The target is an XRE family transcriptional regulator from Bacillota, and the binder is an antibody Fv. The site spans helices and loops, mixing nonpolar patches with charged and polar side chains.

Target sequence: MRNNLRNVRIEKGFKDVEELAGLLGISASYYYKIEQGKRTPSINLAKNIADELDHTVDELFFNNKLDVSSRCQGQSITKEVI

Starting design: VH: QVQLVQSGAEVKKPGSSVKVSCKASGGTLSGSAISWVRQAPGQGLEWMGWINADDGSTNYAQKFQGRVIITADESSNTAYMELNSLKSEDTAVYYCAKRDYDDIDYSSYYFYRATDIWGQGTMVTVSS VL: DIVLTQTPLSLPVSLGDQASISCRSSQSLLFSGGNTYLHWYLQKPGQSPKLLIYKVSRRASGVPDRFSGSGSGTDFTLKISRVEAEDLGVYFCSQKDPNAIYTFGAGTKLELK

HC and LC mark the binder's heavy and light chains, each numbered sequentially; unprefixed residues belong to the target. Every structure and every effect on binding described here comes from computation rather than experiment.

## Variant 1: HC G31Y and HC N52H

Problem: HC G31 in CDR-H1 hydrogen-bonds through its backbone to N48, while HC N52 in CDR-H2 bonds to the backbone of L24 and G25. What happens when both become rings?

Solution: Predicted binding is far weaker, and no reliable pose emerges. Crowding or disrupted hydrogen bonds could be responsible. The starting sequence remains the working design.

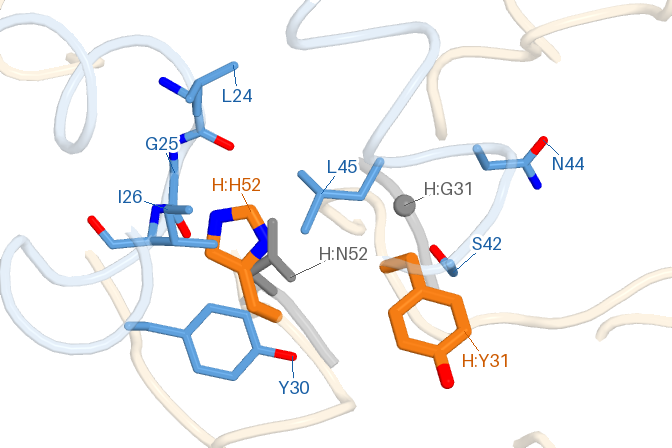
HC G31Y and HC N52H overlaid on the earlier pose near L24, G25 and N44, with old side chains gray, new ones orange and target residues blue. Here and below, any dashes link polar atoms that lie close in one sampled model; the text goes by what most predictions agree on, which may be fewer bonds.

## Variant 2: HC G31V

Problem: Can valine alone replace the glycine whose backbone bonds to N48?

Solution: The mutation is expected to hurt. Its placement is uncertain, but a branched side chain may lack room or restrict the backbone.

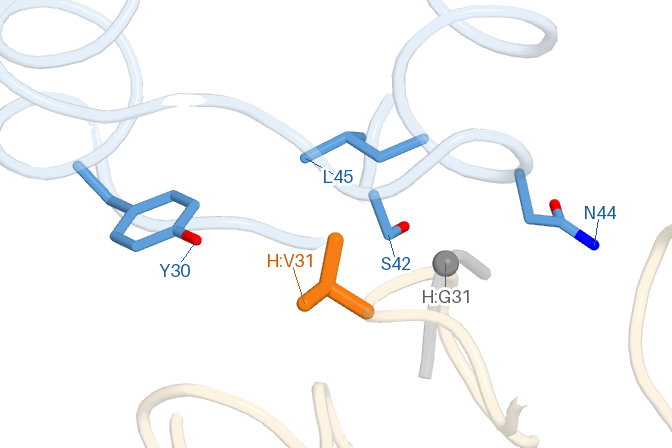
HC G31V near Y30, S42, N44 and L45.

## Variant 3: HC D54N

Problem: HC D54 in CDR-H2 rests against Y30 and bonds to it through its own backbone. What if its charge is removed?

Solution: The modelled interaction gets weaker, with no dependable pose. Since asparagine is similar in size, the carboxylate itself probably matters.

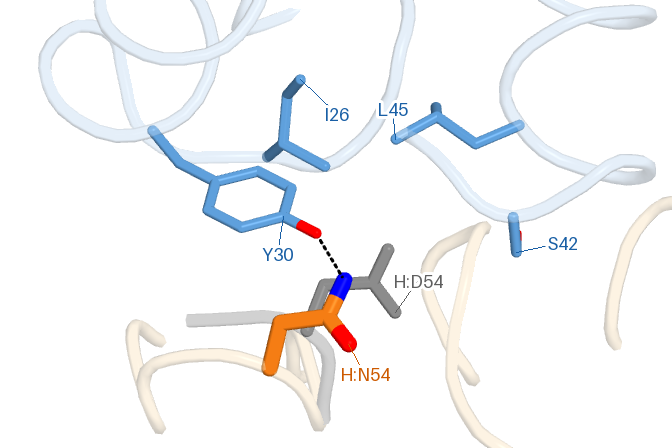
HC D54N near I26, Y30 and S42.

## Variant 4: HC Y101L and HC Y109E

Problem: In CDR-H3, HC Y101 lies against K47, N48 and D51, while HC Y109 has no lasting contact. How do leucine and glutamate compare?

Solution: The pair is predicted to be highly advantageous and enters the working design. HC L101 keeps the same partners, and HC E109 still has none. HC I104 gains T56, LC F31 gains L23, and HC Y112 shifts its packing from V57 to D51. The loop may settle more snugly, though neither mutation can be credited alone.

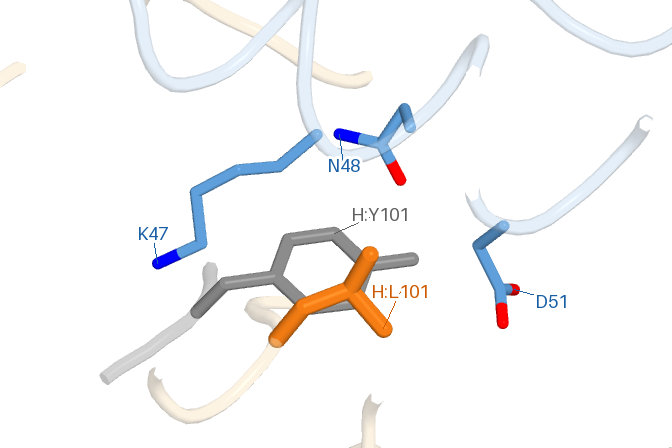
HC Y101L beside K47, N48 and D51.

## Variant 5: LC G33N

Problem: LC G33 in CDR-L1 only grazes K12, F14 and E19. What does adding an amide side chain do?

Solution: It is computed to be very unfavorable. No trustworthy pose results, and the faint original contacts do not explain why.

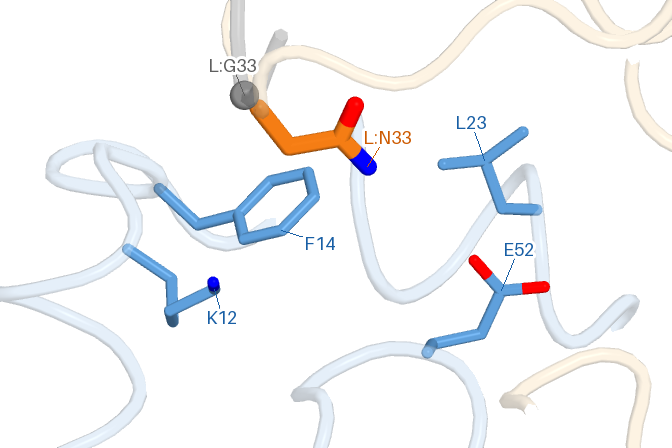
LC G33N overlaid on the earlier pose near K12 and F14.

## Variant 6: LC K55R

Problem: LC K55 in CDR-L2 forms salt bridges with D51 and E52. Is arginine interchangeable with lysine here?

Solution: Predicted binding is much weaker, and the complex cannot be placed reliably. Charge is preserved, so arginine's bulkier tip may be the difficulty.

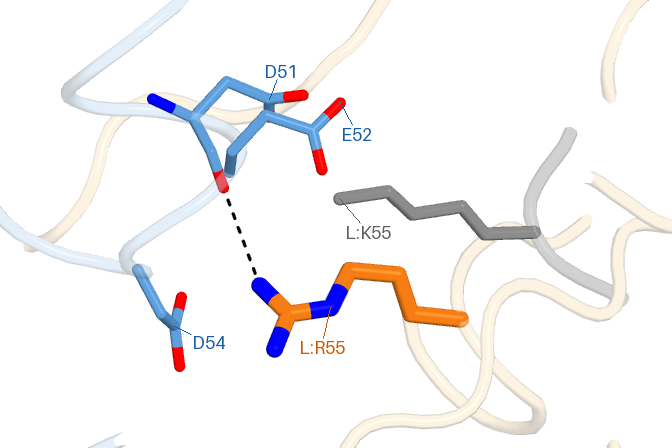
LC K55R near D51, E52 and D54.

## Variant 7: HC D55Y

Problem: HC D55 in CDR-H2 touches I26 and Y30 and hydrogen-bonds to the side chain and backbone of S27. How does tyrosine fare?

Solution: It is expected to hurt badly. Tyrosine keeps those partners but loses the S27 backbone bond, while HC S30 gains a bond to N44 and HC S57 one to G25. These apparently cannot replace a compact carboxylate against this target loop.

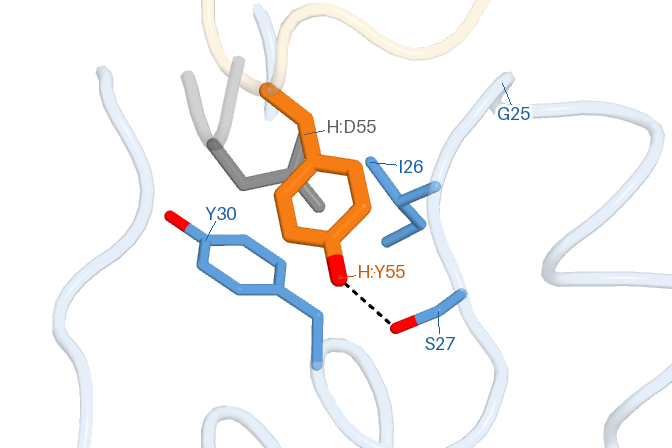
HC D55Y beside I26, S27 and Y30.

## Variant 8: LC G33N and LC N35K

Problem: In CDR-L1, LC G33 skims K12, F14 and E19, and LC N35 skims E52. What follows from pairing the asparagine with a lysine?

Solution: The modelled interaction gets far weaker, leaving the pose uncertain. LC G33N alone behaves similarly, so the lysine need not be the cause.

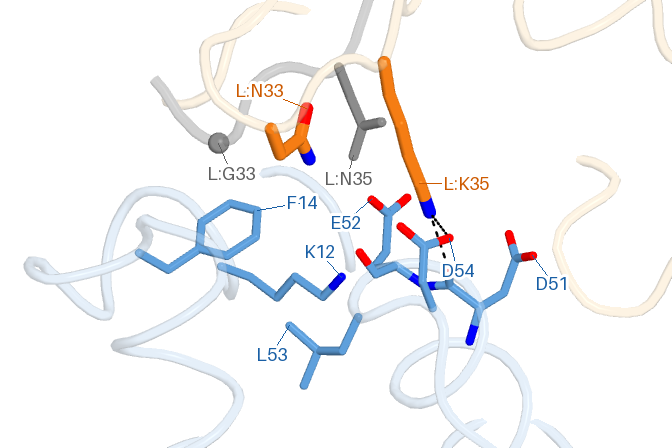
LC G33N and LC N35K near K12, F14, E52 and D54.

## Variant 9: HC D54N and LC Y37W

Problem: HC D54 now contacts Y30 and L45 and bonds to S42. LC Y37 in CDR-L1 lies against L23 and hydrogen-bonds to E52. What if both change?

Solution: The pair is predicted to be severely damaging, with no settled pose. HC D54N is already unfavorable in the starting design, and tryptophan may add a penalty by trading the hydroxyl for bulk.

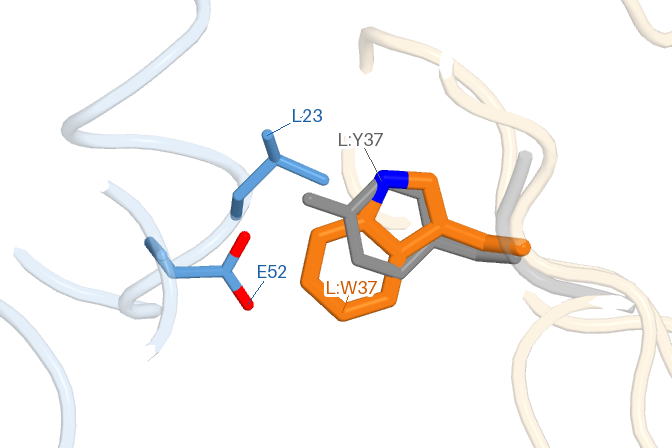
LC Y37W overlaid on the earlier pose beside L23 and E52.

## Variant 10: HC Y112D

Problem: HC Y112 in CDR-H3 covers K47, A50 and D51 and bonds to the V57 backbone. Does aspartate suit these neighbors?

Solution: It is computed to be strongly unfavorable. The pose is unresolved, but aspartate probably sacrifices the ring's packing and brings negative charge near D51.

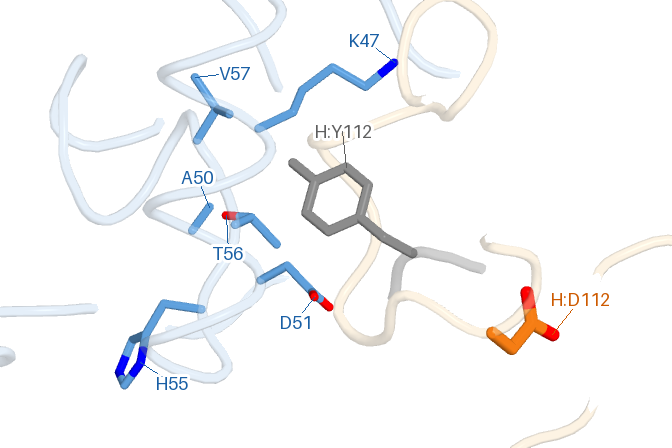
HC Y112D overlaid on the earlier pose near K47, A50, D51 and V57.

## Variant 11: HC S32Q

Problem: HC S32 in CDR-H1 just reaches N48. What does a longer polar side chain change?

Solution: Predicted binding is about the same, and the mutation is not kept. Glutamine hydrogen-bonds to N48 and LC S32 meets F14, but HC L101 loses N48 and LC F31 loses L23. Gains and losses plausibly cancel.

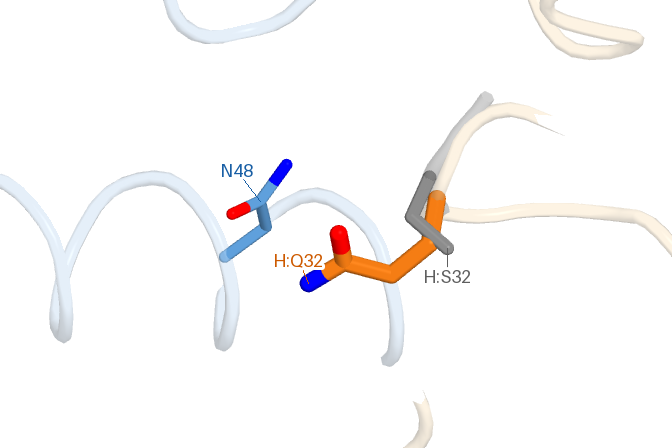
HC S32Q beside N48.

## Variant 12: HC A33P and LC G33N

Problem: HC A33 in CDR-H1 has no stable target contact, and LC G33 brushes K12, F14 and E19. How do proline and asparagine behave together?

Solution: The pair is expected to help and joins the working design. LC N33 rests on F14 and HC P33 lightly touches L24 and G25, although HC I104 leaves T56 and LC R58 loses its salt bridge to D54. Given variant 5, proline appears to make the difference, perhaps by shaping its loop so that the Fv sits differently.

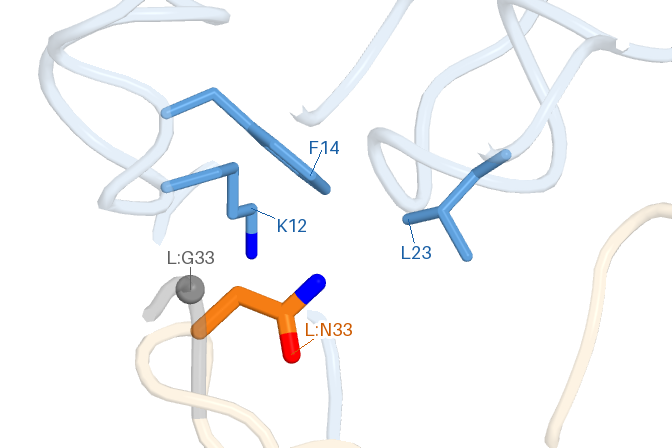
LC G33N near K12, F14 and L23.

## Variant 13: HC D103Y and LC Y37F

Problem: HC D103 in CDR-H3 forms a salt bridge with K47, while LC Y37 touches L23 and bonds to E52. What happens without that charge and that hydroxyl?

Solution: Predicted binding is far weaker. HC Y103 disengages, and LC F37 keeps its packing without the bond. LC K96 takes over the E52 salt bridge from LC K55, and HC D55 loses a bond to S27. Lost polar contacts are the likely cost, with each mutation's share unknown.

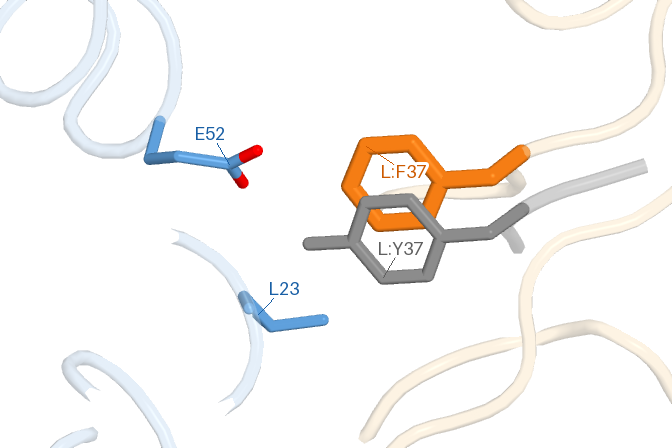
LC Y37F beside L23 and E52.

## Variant 14: HC W50Y

Problem: HC W50 in CDR-H2 lies against G25. How does a smaller ring fare?

Solution: The modelled interaction gets stronger, and the working design takes the mutation. Tyrosine still covers G25. HC N52 trades its G25 bond for packing against I26, HC D54 gains S42 and L45 while giving up packing against Y30, and HC L101 loses D51. A smaller ring may let CDR-H2 seat more comfortably.

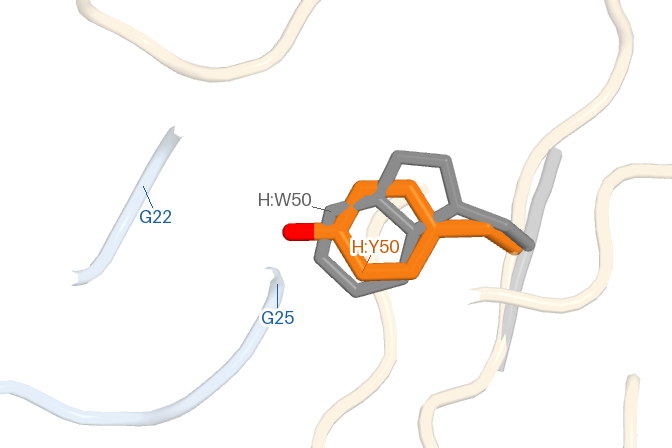
HC W50Y near G22 and G25.

## Variant 15: HC Y106F and LC F31A

Problem: HC Y106 in CDR-H3 contacts I43, K47 and V57, and LC F31 in CDR-L1 contacts L23. What does trimming both do?

Solution: It is computed to be unfavorable. HC F106 loses V57, LC A31 loses L23, and LC A100 leaves G22. Reduced nonpolar contact at either position could account for this.

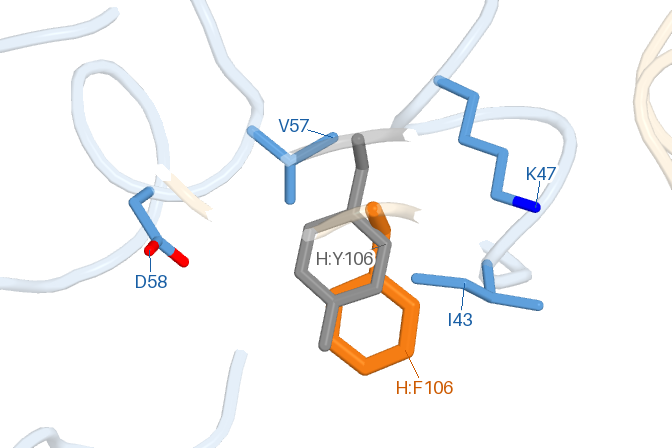
HC Y106F near I43, K47 and V57.

## Variant 16: HC G31F

Problem: HC G31 still bonds to N48 through its backbone. How does the current working design respond to phenylalanine?

Solution: The mutation is predicted to be very damaging, and no credible pose is found. Alongside the tyrosine and valine variants, this suggests a need for glycine's small size or backbone freedom.

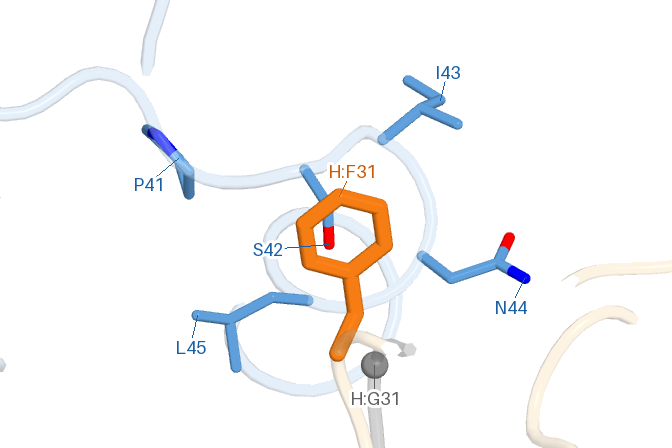
HC G31F overlaid on the earlier pose near S42, N44 and L45.

## Variant 17: LC F31A and LC N35K

Problem: LC F31 touches L23, while LC N35 now has no steady partner. What comes of removing the ring and adding a positive charge?

Solution: The pair is expected to hurt. LC K35 bonds to the E52 backbone and pairs with D54, and HC D103 regains K47, among other restored contacts. However, LC A31 only grazes E19, and HC R99 loses N48 and D51. Those losses, with that of the ring against L23, seem to outweigh the gains.

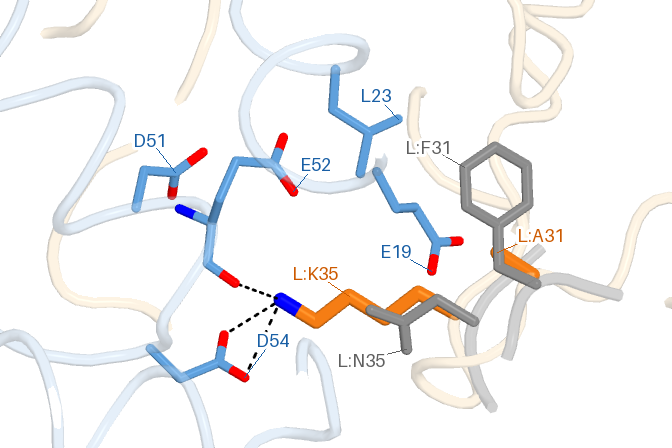
LC F31A and LC N35K near E19, L23, E52 and D54.

## What this target wants

The best design is variant 14, carrying HC A33P, HC W50Y, HC Y101L, HC Y109E and LC G33N. Its predicted binding is far stronger than that of the starting design.

Final design: VH: QVQLVQSGAEVKKPGSSVKVSCKASGGTLSGSPISWVRQAPGQGLEWMGYINADDGSTNYAQKFQGRVIITADESSNTAYMELNSLKSEDTAVYYCAKRDLDDIDYSSEYFYRATDIWGQGTMVTVSS VL: DIVLTQTPLSLPVSLGDQASISCRSSQSLLFSNGNTYLHWYLQKPGQSPKLLIYKVSRRASGVPDRFSGSGSGTDFTLKISRVEAEDLGVYFCSQKDPNAIYTFGAGTKLELK

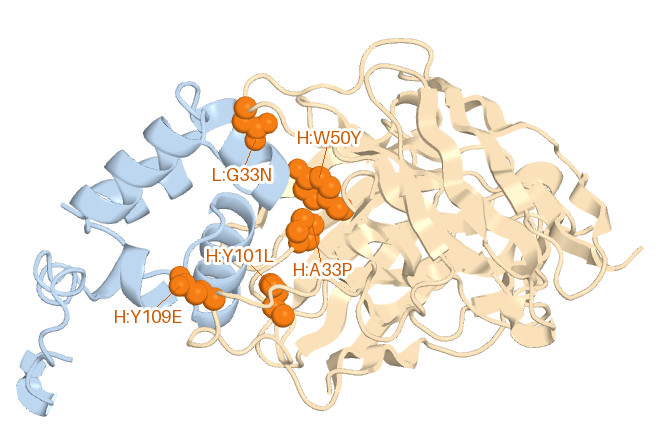
The final complex, with the target pale blue, the binder pale orange and the mutated side chains as orange spheres.

Around L24 to Y30, the predictions favor compact polar side chains. HC N52, HC D55 and HC S57 bond to the target's backbone, and HC D54 reaches Y30 and S42. Against G25, HC Y50 is preferred to tryptophan.

Along the helix from I43 to D51, they favor glycine at HC 31, packing from HC L101, HC Y106 and HC Y112, and the positive HC R99 opposite D51. Around L23, they favor the rings of LC F31 and LC Y37. LC N33 against F14 is favorable only in the company of HC P33.

The predictions argue against bulk at HC 31, replacing the aspartates at HC 54 and HC 55, arginine at LC 55, and aspartate at HC 112. A new hydrogen bond or salt bridge should always be weighed against the contacts lost elsewhere.